Designing a helical minibinder for an Oceanispirochaeta MarR regulator

The site on this MarR family transcriptional regulator from Oceanispirochaeta posed a problem of mixed chemistry. Its helices displayed aromatic and aliphatic side chains right beside charged ones, so a binder had to meet groups that avoid water and groups that hold on to it within the same footprint. Every structure and binding effect described here was computed, and none was measured.

Target sequence: MTEDDVFRRVVAFISNIHSIESDLAQLIQDQELTPLQQNILRILYFSGPKNLSSLSQCMNMNLPNSSREVKRLSEADLILKGSSPFDKRVTQLTLTDSGKRKVEEGLKLMKESLFSSSGEWTPHRIERVLTSLTILENELFPSHH

Starting binder, 63 residues: PNFLLLFLRELTGILLAQAKDEEIKEKLREIYKMADDAIGSGGSKEEIIEIIERLRDVVREMM

Structure prediction before any mutation:
Amino acid sequence: MTEDDVFRRVVAFISNIHSIESDLAQLIQDQELTPLQQNILRILYFSGPKNLSSLSQCMNMNLPNSSREVKRLSEADLILKGSSPFDKRVTQLTLTDSGKRKVEEGLKLMKESLFSSSGEWTPHRIERVLTSLTILENELFPSHH
Amino acid sequence: PNFLLLFLRELTGILLAQAKDEEIKEKLREIYKMADDAIGSGGSKEEIIEIIERLRDVVREMM
Repeated sequence: MTEDDVFRRVVAFISNIHSIESDLAQLIQDQELTPLQQNILRILYFSGPKNLSSLSQCMNMNLPNSSREVKRLSEADLILKGSSPFDKRVTQLTLTDSGKRKVEEGLKLMKESLFSSSGEWTPHRIERVLTSLTILENELFPSHH
Repeated sequence: PNFLLLFLRELTGILLAQAKDEEIKEKLREIYKMADDAIGSGGSKEEIIEIIERLRDVVREMM
């Protein structure tokens, strides 16, 4: 394989990545939620109910900022504020049905964009992909100390 | 947004949906958070490598 053949393959790979990035940026914008708000919804989706303090820690945010975003999401009917069954003084945050559907819809579209090809994403297939990414990073980018 | 970090986050999500062991699920949730945080901060090479390596370790536990 010639240097020109390698160069052409690298350019095609990079071009494909840029195309995917453009599609993903559009999907994120179409959700009409900030990246921070989307992250809050995903945390509740994958981790289950959280209080405001736990959510703030997960987000590396201060409490006032977290409270503000939670309030906005509650007003949009995406999060419910309730009392913890273990301590009524603690506000527990959960997804509404609309919030859950919003996350699931976004995840489905993201998966279709990233993984449009055929085949099951088994642990074995994923392991091969992760190994390939390590090789690409080492071969295509300068090493750092 | 950084494609590689988005890709790694979504792969973690796929594995999380397949996982049945609670210890594995907790590890995957941590990796998901690592990737999501890195997307927000721009993601250093060191962060990306760590996410890849942690995810490979968990995947091998699932195999």

In the starting model, binder helix 1 lay against target L114, F115 and W121, helix 2 sat by target F46, and helix 3 ran along the target from P123 to E137. Each round mutated the best design so far, which I'll call the baseline. Mutated residues always belong to the binder, and the partners they touch belong to the target.

Round 1 tried Q18->G + K45->D + R56->A. Q18 in helix 1 had hydrogen bonded to the W121 backbone, while in helix 3 K45 had grazed E137, P142 and S143, and R56 had rested on L130. Against the target, these mutations made for a far worse predicted binder, and the baseline stayed. No reliable pose emerged. Glycine may have cost a hydrogen bond and loosened the helix, and aspartate may have repelled target E137.

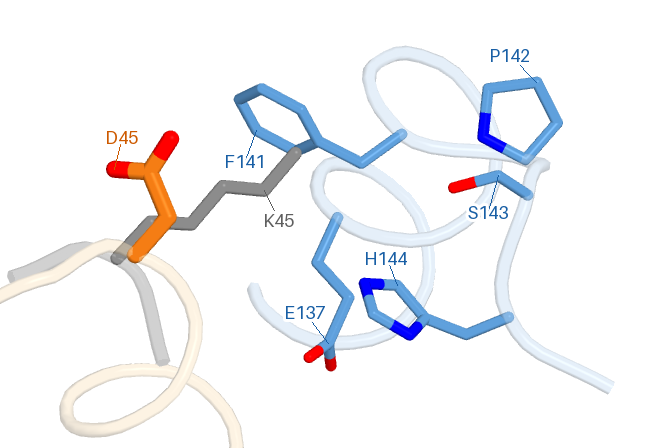
K45->D near target E137, F141, P142 and S143, with the old side chain gray, the new one orange and target residues blue. Throughout, dashed lines are the polar contacts of just the one model drawn; some don't hold up in repeat predictions, and the text doesn't count them.

Round 2 paired R9->Y + G40->A. R9 in helix 1 had sat near the similarly charged R42, and G40 in helix 2 had no consistent partner. Versus the baseline, the variant was predicted to be the stronger binder, and both mutations were kept. Y9 now lay against F46 and A40 against S47, while binder F3 shifted toward L24, A25 and I28. Relief of charge repulsion and a steadier helix 2 could both have contributed.

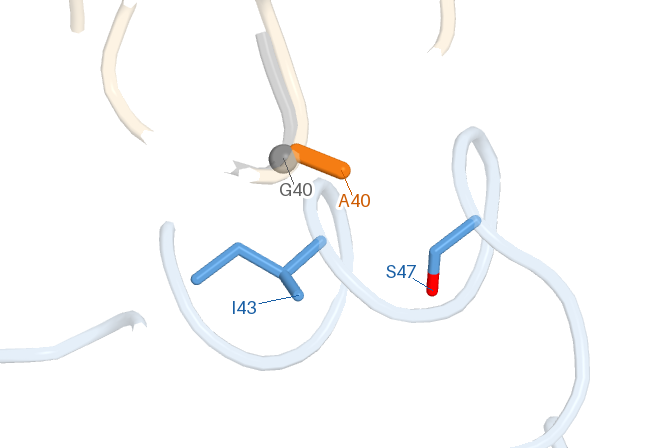
G40->A beside target I43 and S47, with the old binder laid onto the new pose.

Round 3 tested I14->E + I52->M. I14 in helix 1 had touched F115 and W121, and I52 in helix 3 had touched L130 and L133. The model expected binding to fall sharply, so neither was retained. E14 formed a salt bridge with K111, and M52 met L133 and E137. The bridge probably could not repay the cost of replacing a hydrocarbon with a charge beside aromatic rings.

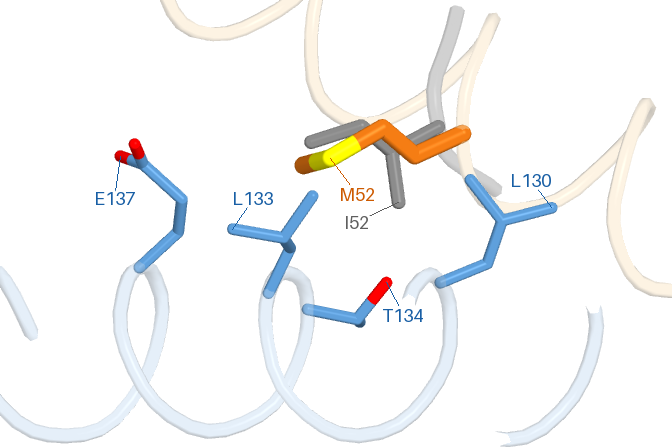
I52->M among target L130, L133, T134 and E137.

Round 4 combined F7->L + R60->L. F7 in helix 1 had nestled among L114, F115, W121 and V129, and R60 in helix 3 had made a salt bridge with E127. Honestly, the mutant looked like a big step backward in the prediction, and it was dropped. L7 reached only F115, while L60 touched E127 without pairing charges. Either loss could have mattered.

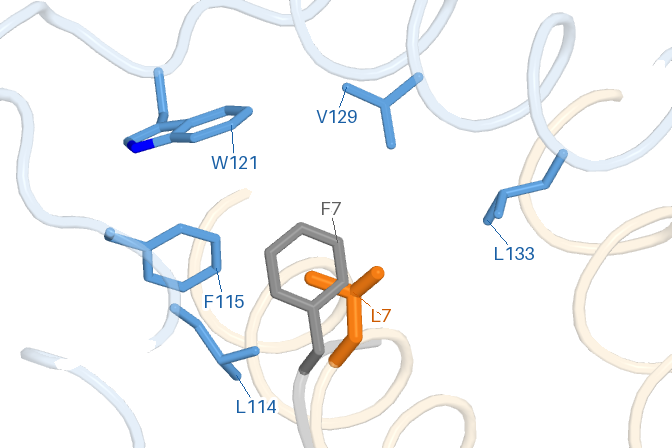
F7->L with target L114, F115, W121 and V129.

Round 5 introduced L6->Y + K45->R + R56->T. L6 in helix 1 had contacted F46 and M110. K45 had paired with E137 and hydrogen bonded to the F141 backbone, and R56 had lain along L130 and T131 while hydrogen bonding to T134. The set made for an essentially unchanged binder in the model, and the baseline stood. Y6 touched L24, I28 and M110, R45 preserved lysine's interactions, and T56 kept only L130. The changes may each have been mild, or may have cancelled out.

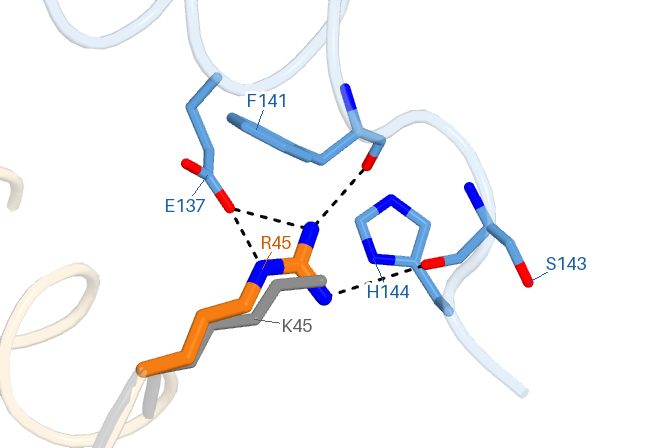
K45->R near target E137 and F141, with the old binder laid onto the new pose.

Round 6 tried F3->L + K45->R + I52->M. F3, early in helix 1, had contacted E21, L24, A25, I28 and M110. K45 had held E137 and F141, and I52 had met L130 and L133. Versus the baseline, this was predicted to be the weaker binder and was set aside. L3 touched I20, L24, M110 and L114, R45 behaved like lysine, and M52 kept only L133. Binder L6 also left F46, so rearranged packing was a possible cause, with no single mutation clearly responsible.

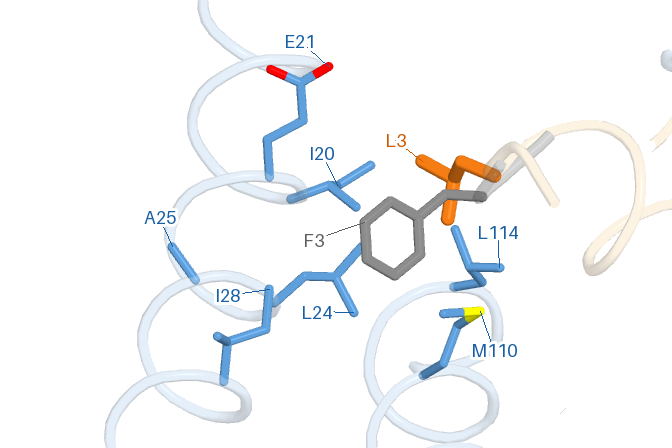
F3->L among target I20, E21, L24, M110 and L114.

Round 7 tested F3->L + L6->Y + D36->A. F3 had occupied the same patch around E21 and L24, L6 had touched F46 and M110, and D36 in helix 2 had only brushed F46. The model expected binding to rise, and all three entered the baseline. L3 settled on E21 and L114, Y6 spanned F46, L107 and M110, and A36 still hardly reached F46. Both helix 1 mutations had appeared before in variants that brought no gain, so perhaps they fitted best together, or perhaps removing the aspartate helped.

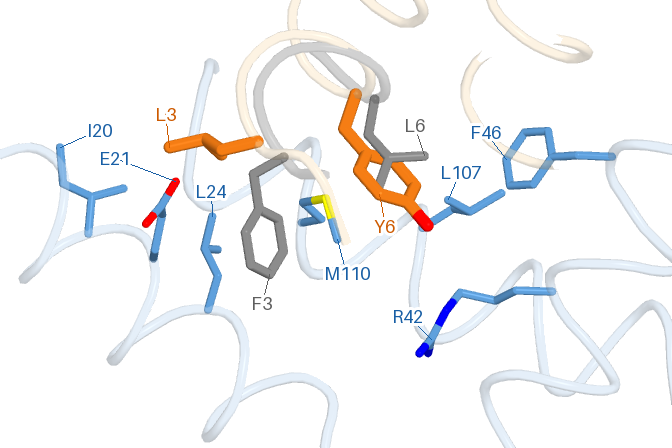
F3->L + L6->Y with target E21, F46, L107 and M110.

Round 8 combined E10->L + Y32->K + I52->M. E10 in helix 1 had leaned on K111 and F115, Y32 in helix 2 had no lasting contact by then, and I52 had touched L130 and L133. The mutant looked like an improvement in the model, and all three were carried forward. L10 added M110 to its partners, K32 had none, and M52 met only L133. Leucine plausibly suited the largely nonpolar surroundings better than glutamate, although its effect was not isolated.

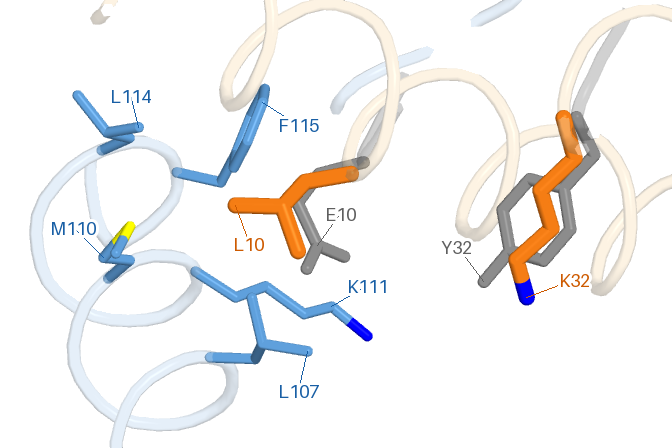
E10->L + Y32->K with target M110, K111, L114 and F115.

Round 9 paired L15->W + K45->V. L15 in helix 1 had touched I126, and K45 had rested on F141 and hydrogen bonded to its backbone. Against the target, the pair made for a worse predicted binder and was discarded. W15 contacted P123 and I126 and bonded to the W121 backbone, but binder Q18 lost its own bond there and V45 disengaged. Those losses may have outweighed the added tryptophan surface.

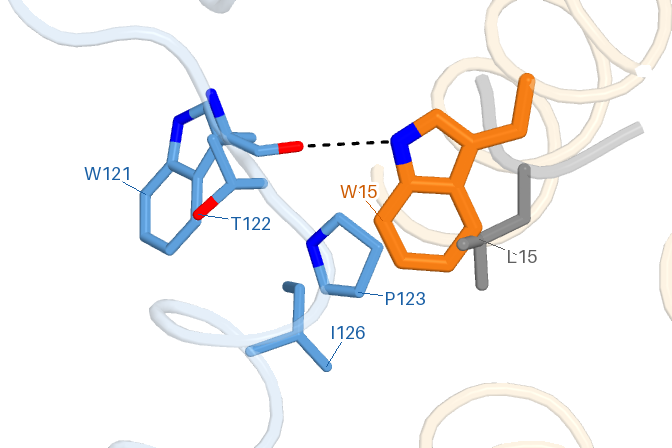
L15->W beside target W121, P123 and I126.

Round 10 tried L11->Y + A36->I. L11 in helix 1 had sat among F115, I126 and L130, and A36 had come to rest on F46. Versus the baseline, the variant was the weaker binder by prediction and was not kept. I36 stayed on F46, while Y11 touched F115, W121 and I126 and bonded to the W121 backbone. Binder F7 lost V129, L15 lost I126 and Q18 lost its hydrogen bond, suggesting that tyrosine crowded its neighbors.

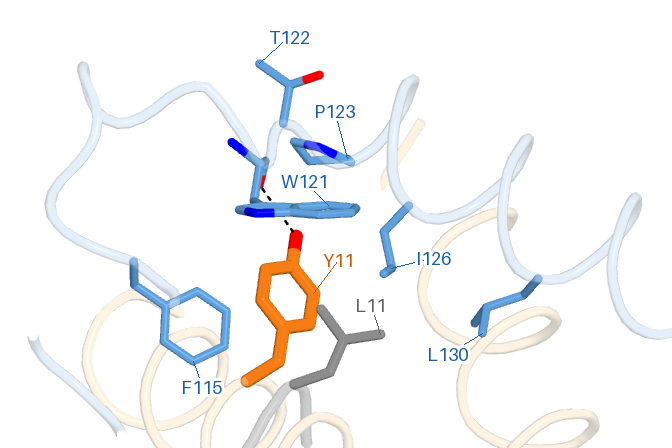
L11->Y among target F115, W121, I126 and L130.

Round 11 introduced F7->L + L11->E + Q18->R. F7 had contacted F115, W121 and V129, L11 had contacted F115, I126 and L130, and Q18 had bonded to the W121 backbone. The model expected binding to fall steeply, leaving the baseline in place. The binder could not be positioned with any certainty. Shrinking one central hydrophobic residue and charging another probably undermined the core of the interface.

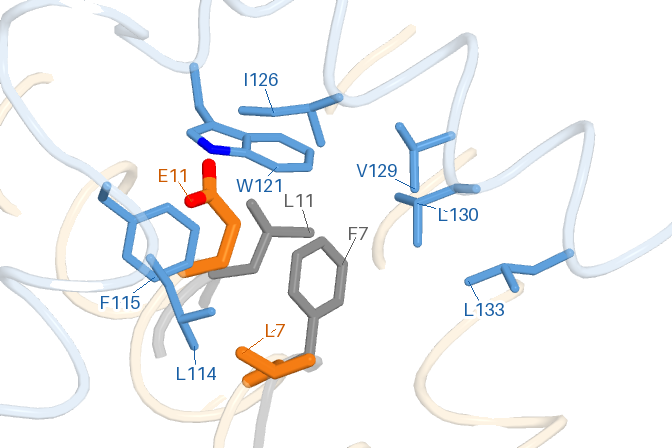
L11->E + F7->L with target F115, W121, I126, V129 and L130.

Round 12 tested L11->Y + A36->F + K45->Y. L11 had filled the space by F115, I126 and L130, A36 had touched F46, and K45 had held F141. Honestly, the modelled mutant looked like a large step backward, and it was dropped. Y11 repeated its round 10 contacts, F36 stayed on F46, and Y45 traded F141 for H144 and a hydrogen bond to E137. Binder F7 and L15 again lost partners, so crowding may have been compounded by the missing F141 bond.

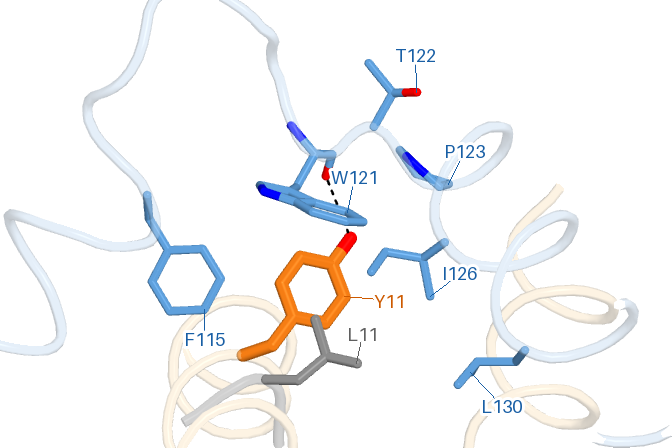
L11->Y beside target F115, W121, P123 and I126.

Round 13 paired K45->R + M63->Q. K45 had held F141, and M63 at the binder's tail had touched P123, H124 and E127. These made for a roughly unchanged predicted binder, so the baseline remained. R45 kept F141 and added a salt bridge to E137, while Q63 kept P123 and H124 and hydrogen bonded to E127. Such peripheral polar bonds probably earned little because water competed for them.

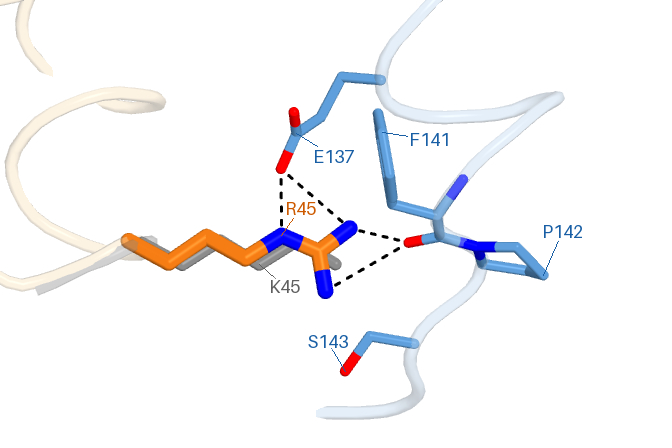
K45->R near target E137, F141, P142 and S143.

Round 14 combined L10->F + I14->E. Both old residues had touched K111 and F115, and L10 had also reached M110. Versus the baseline, the variant was computed to be the weaker binder and was set aside. F10 spread onto L107 and L114 as well, but E14 left F115 and only skimmed K111 and W121. As in round 3, glutamate at binder position 14 was the likelier problem, though it was never tested alone.

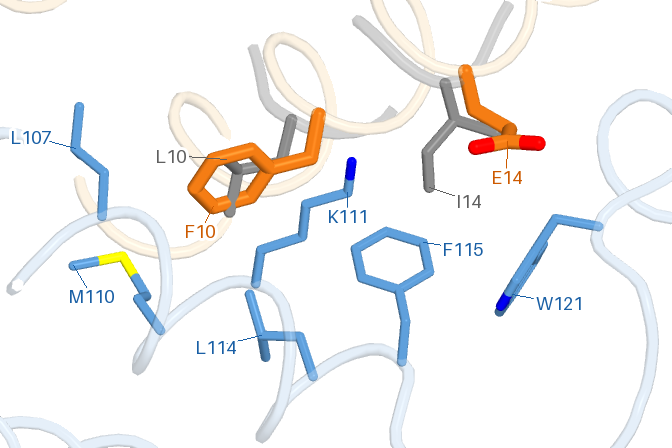
L10->F + I14->E with target M110, K111, F115 and W121.

Round 15 tried L11->R + K45->F + M52->E. L11 had contacted F115, I126 and L130, K45 had bonded to F141, and M52 had rested on L133. The model expected binding to fall a long way, and nothing was retained. It found no trustworthy pose, plausibly because two hydrophobic contact residues had become charges that would be costly to bury.

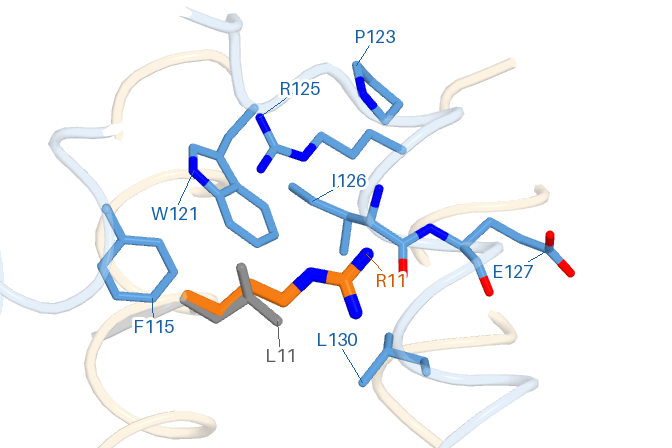
L11->R near target F115, W121, I126 and L130, with the variant laid onto the earlier design's pose.

Round 16 introduced L15->E + M52->R + R56->H. L15 had touched I126, M52 had touched L133, and R56 had lain along L130 and T131. In the prediction, the mutant looked like a step backward, and it was discarded. E15 stayed by I126, R52 left L133 for a salt bridge with E137, and H56 hydrogen bonded to E127 and T131. The new polar links apparently failed to compensate for lost nonpolar packing and for binder Q18's hydrogen bond, which also disappeared.

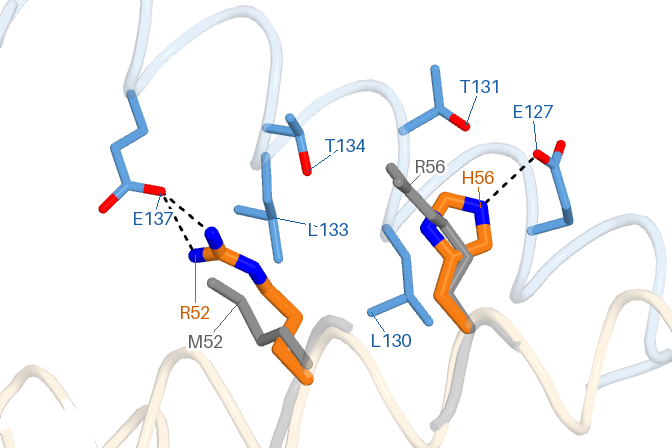
R56->H + M52->R with target E127, L130, T131, L133 and E137.

Round 17 tested Y9->F + E46->K + M52->F. Y9 had rested on target F46, binder E46 in helix 3 had grazed S143, and M52 had touched L133. Against the target, these made for a worse binder in the model, and the baseline held. F9 kept F46, K46 had no regular partner, and F52 covered L130 and L133. Binder F7 lost W121 and V129 and L11 lost L130, so the ring at position 52 may have displaced helix 1.

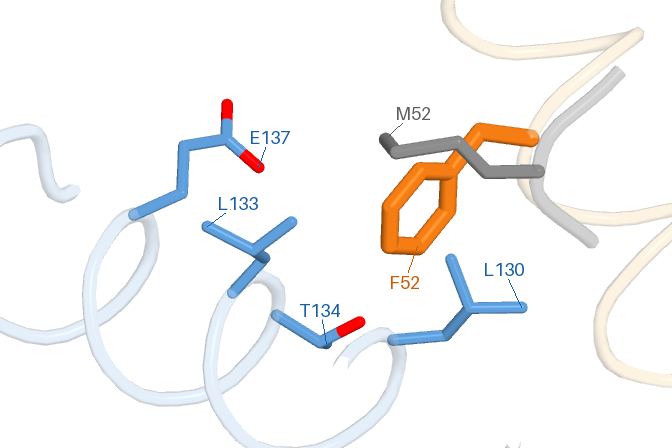
M52->F among target L130, L133, T134 and E137.

The best design overall came from round 8 and carried F3->L + L6->Y + R9->Y + E10->L + Y32->K + D36->A + G40->A + I52->M. It was predicted to be a far better binder than the start, with a confidently modelled interface.

Final binder: PNLLLYFLYLLTGILLAQAKDEEIKEKLREIKKMAADAIASGGSKEEIIEIMERLRDVVREMM

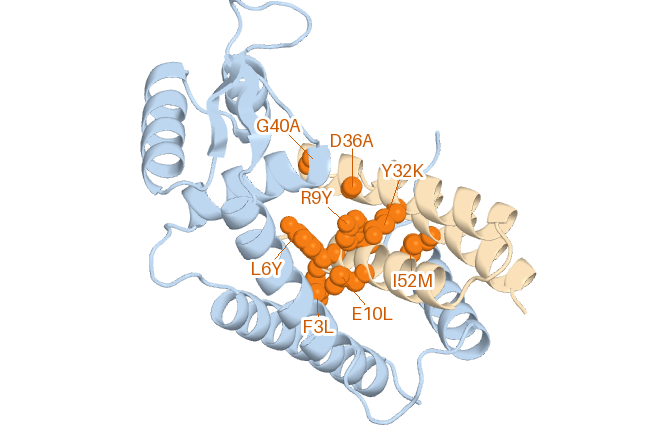
The whole final complex, with the target pale blue, the binder pale orange and side chains that differ from the start as orange spheres.

Overall, the predictions favored a continuous hydrophobic face on binder helix 1, although mutations always came in groups and each position's preference remains an inference. That face used an aromatic F7 and aliphatic L10, L11, I14 and L15 against target M110, F115, W121, I126, V129 and L130. Binder L3 met target L114 at one end, and Q18 hydrogen bonded to the target W121 backbone at the other. Around target F46, the favored arrangement was tyrosine at binder positions 6 and 9, with small alanines at 36 and 40.

On binder helix 3, the favored design put a flexible, nonpolar M52 against target L133, with L55, R56 and V59 covering the stretch from target P123 to T131 and R60 pairing with target E127. Lysine or arginine at binder position 45 could hold the target F141 backbone, and positions 56 and 63 seemed to tolerate threonine and glutamine respectively. The predictions argued against charges at binder positions 11, 14, 15 and 52, against bulky rings at 11, 15 and 52, and against shrinking F7. Extra hydrogen bonds and salt bridges did not rescue predicted binding when that central packing was disturbed.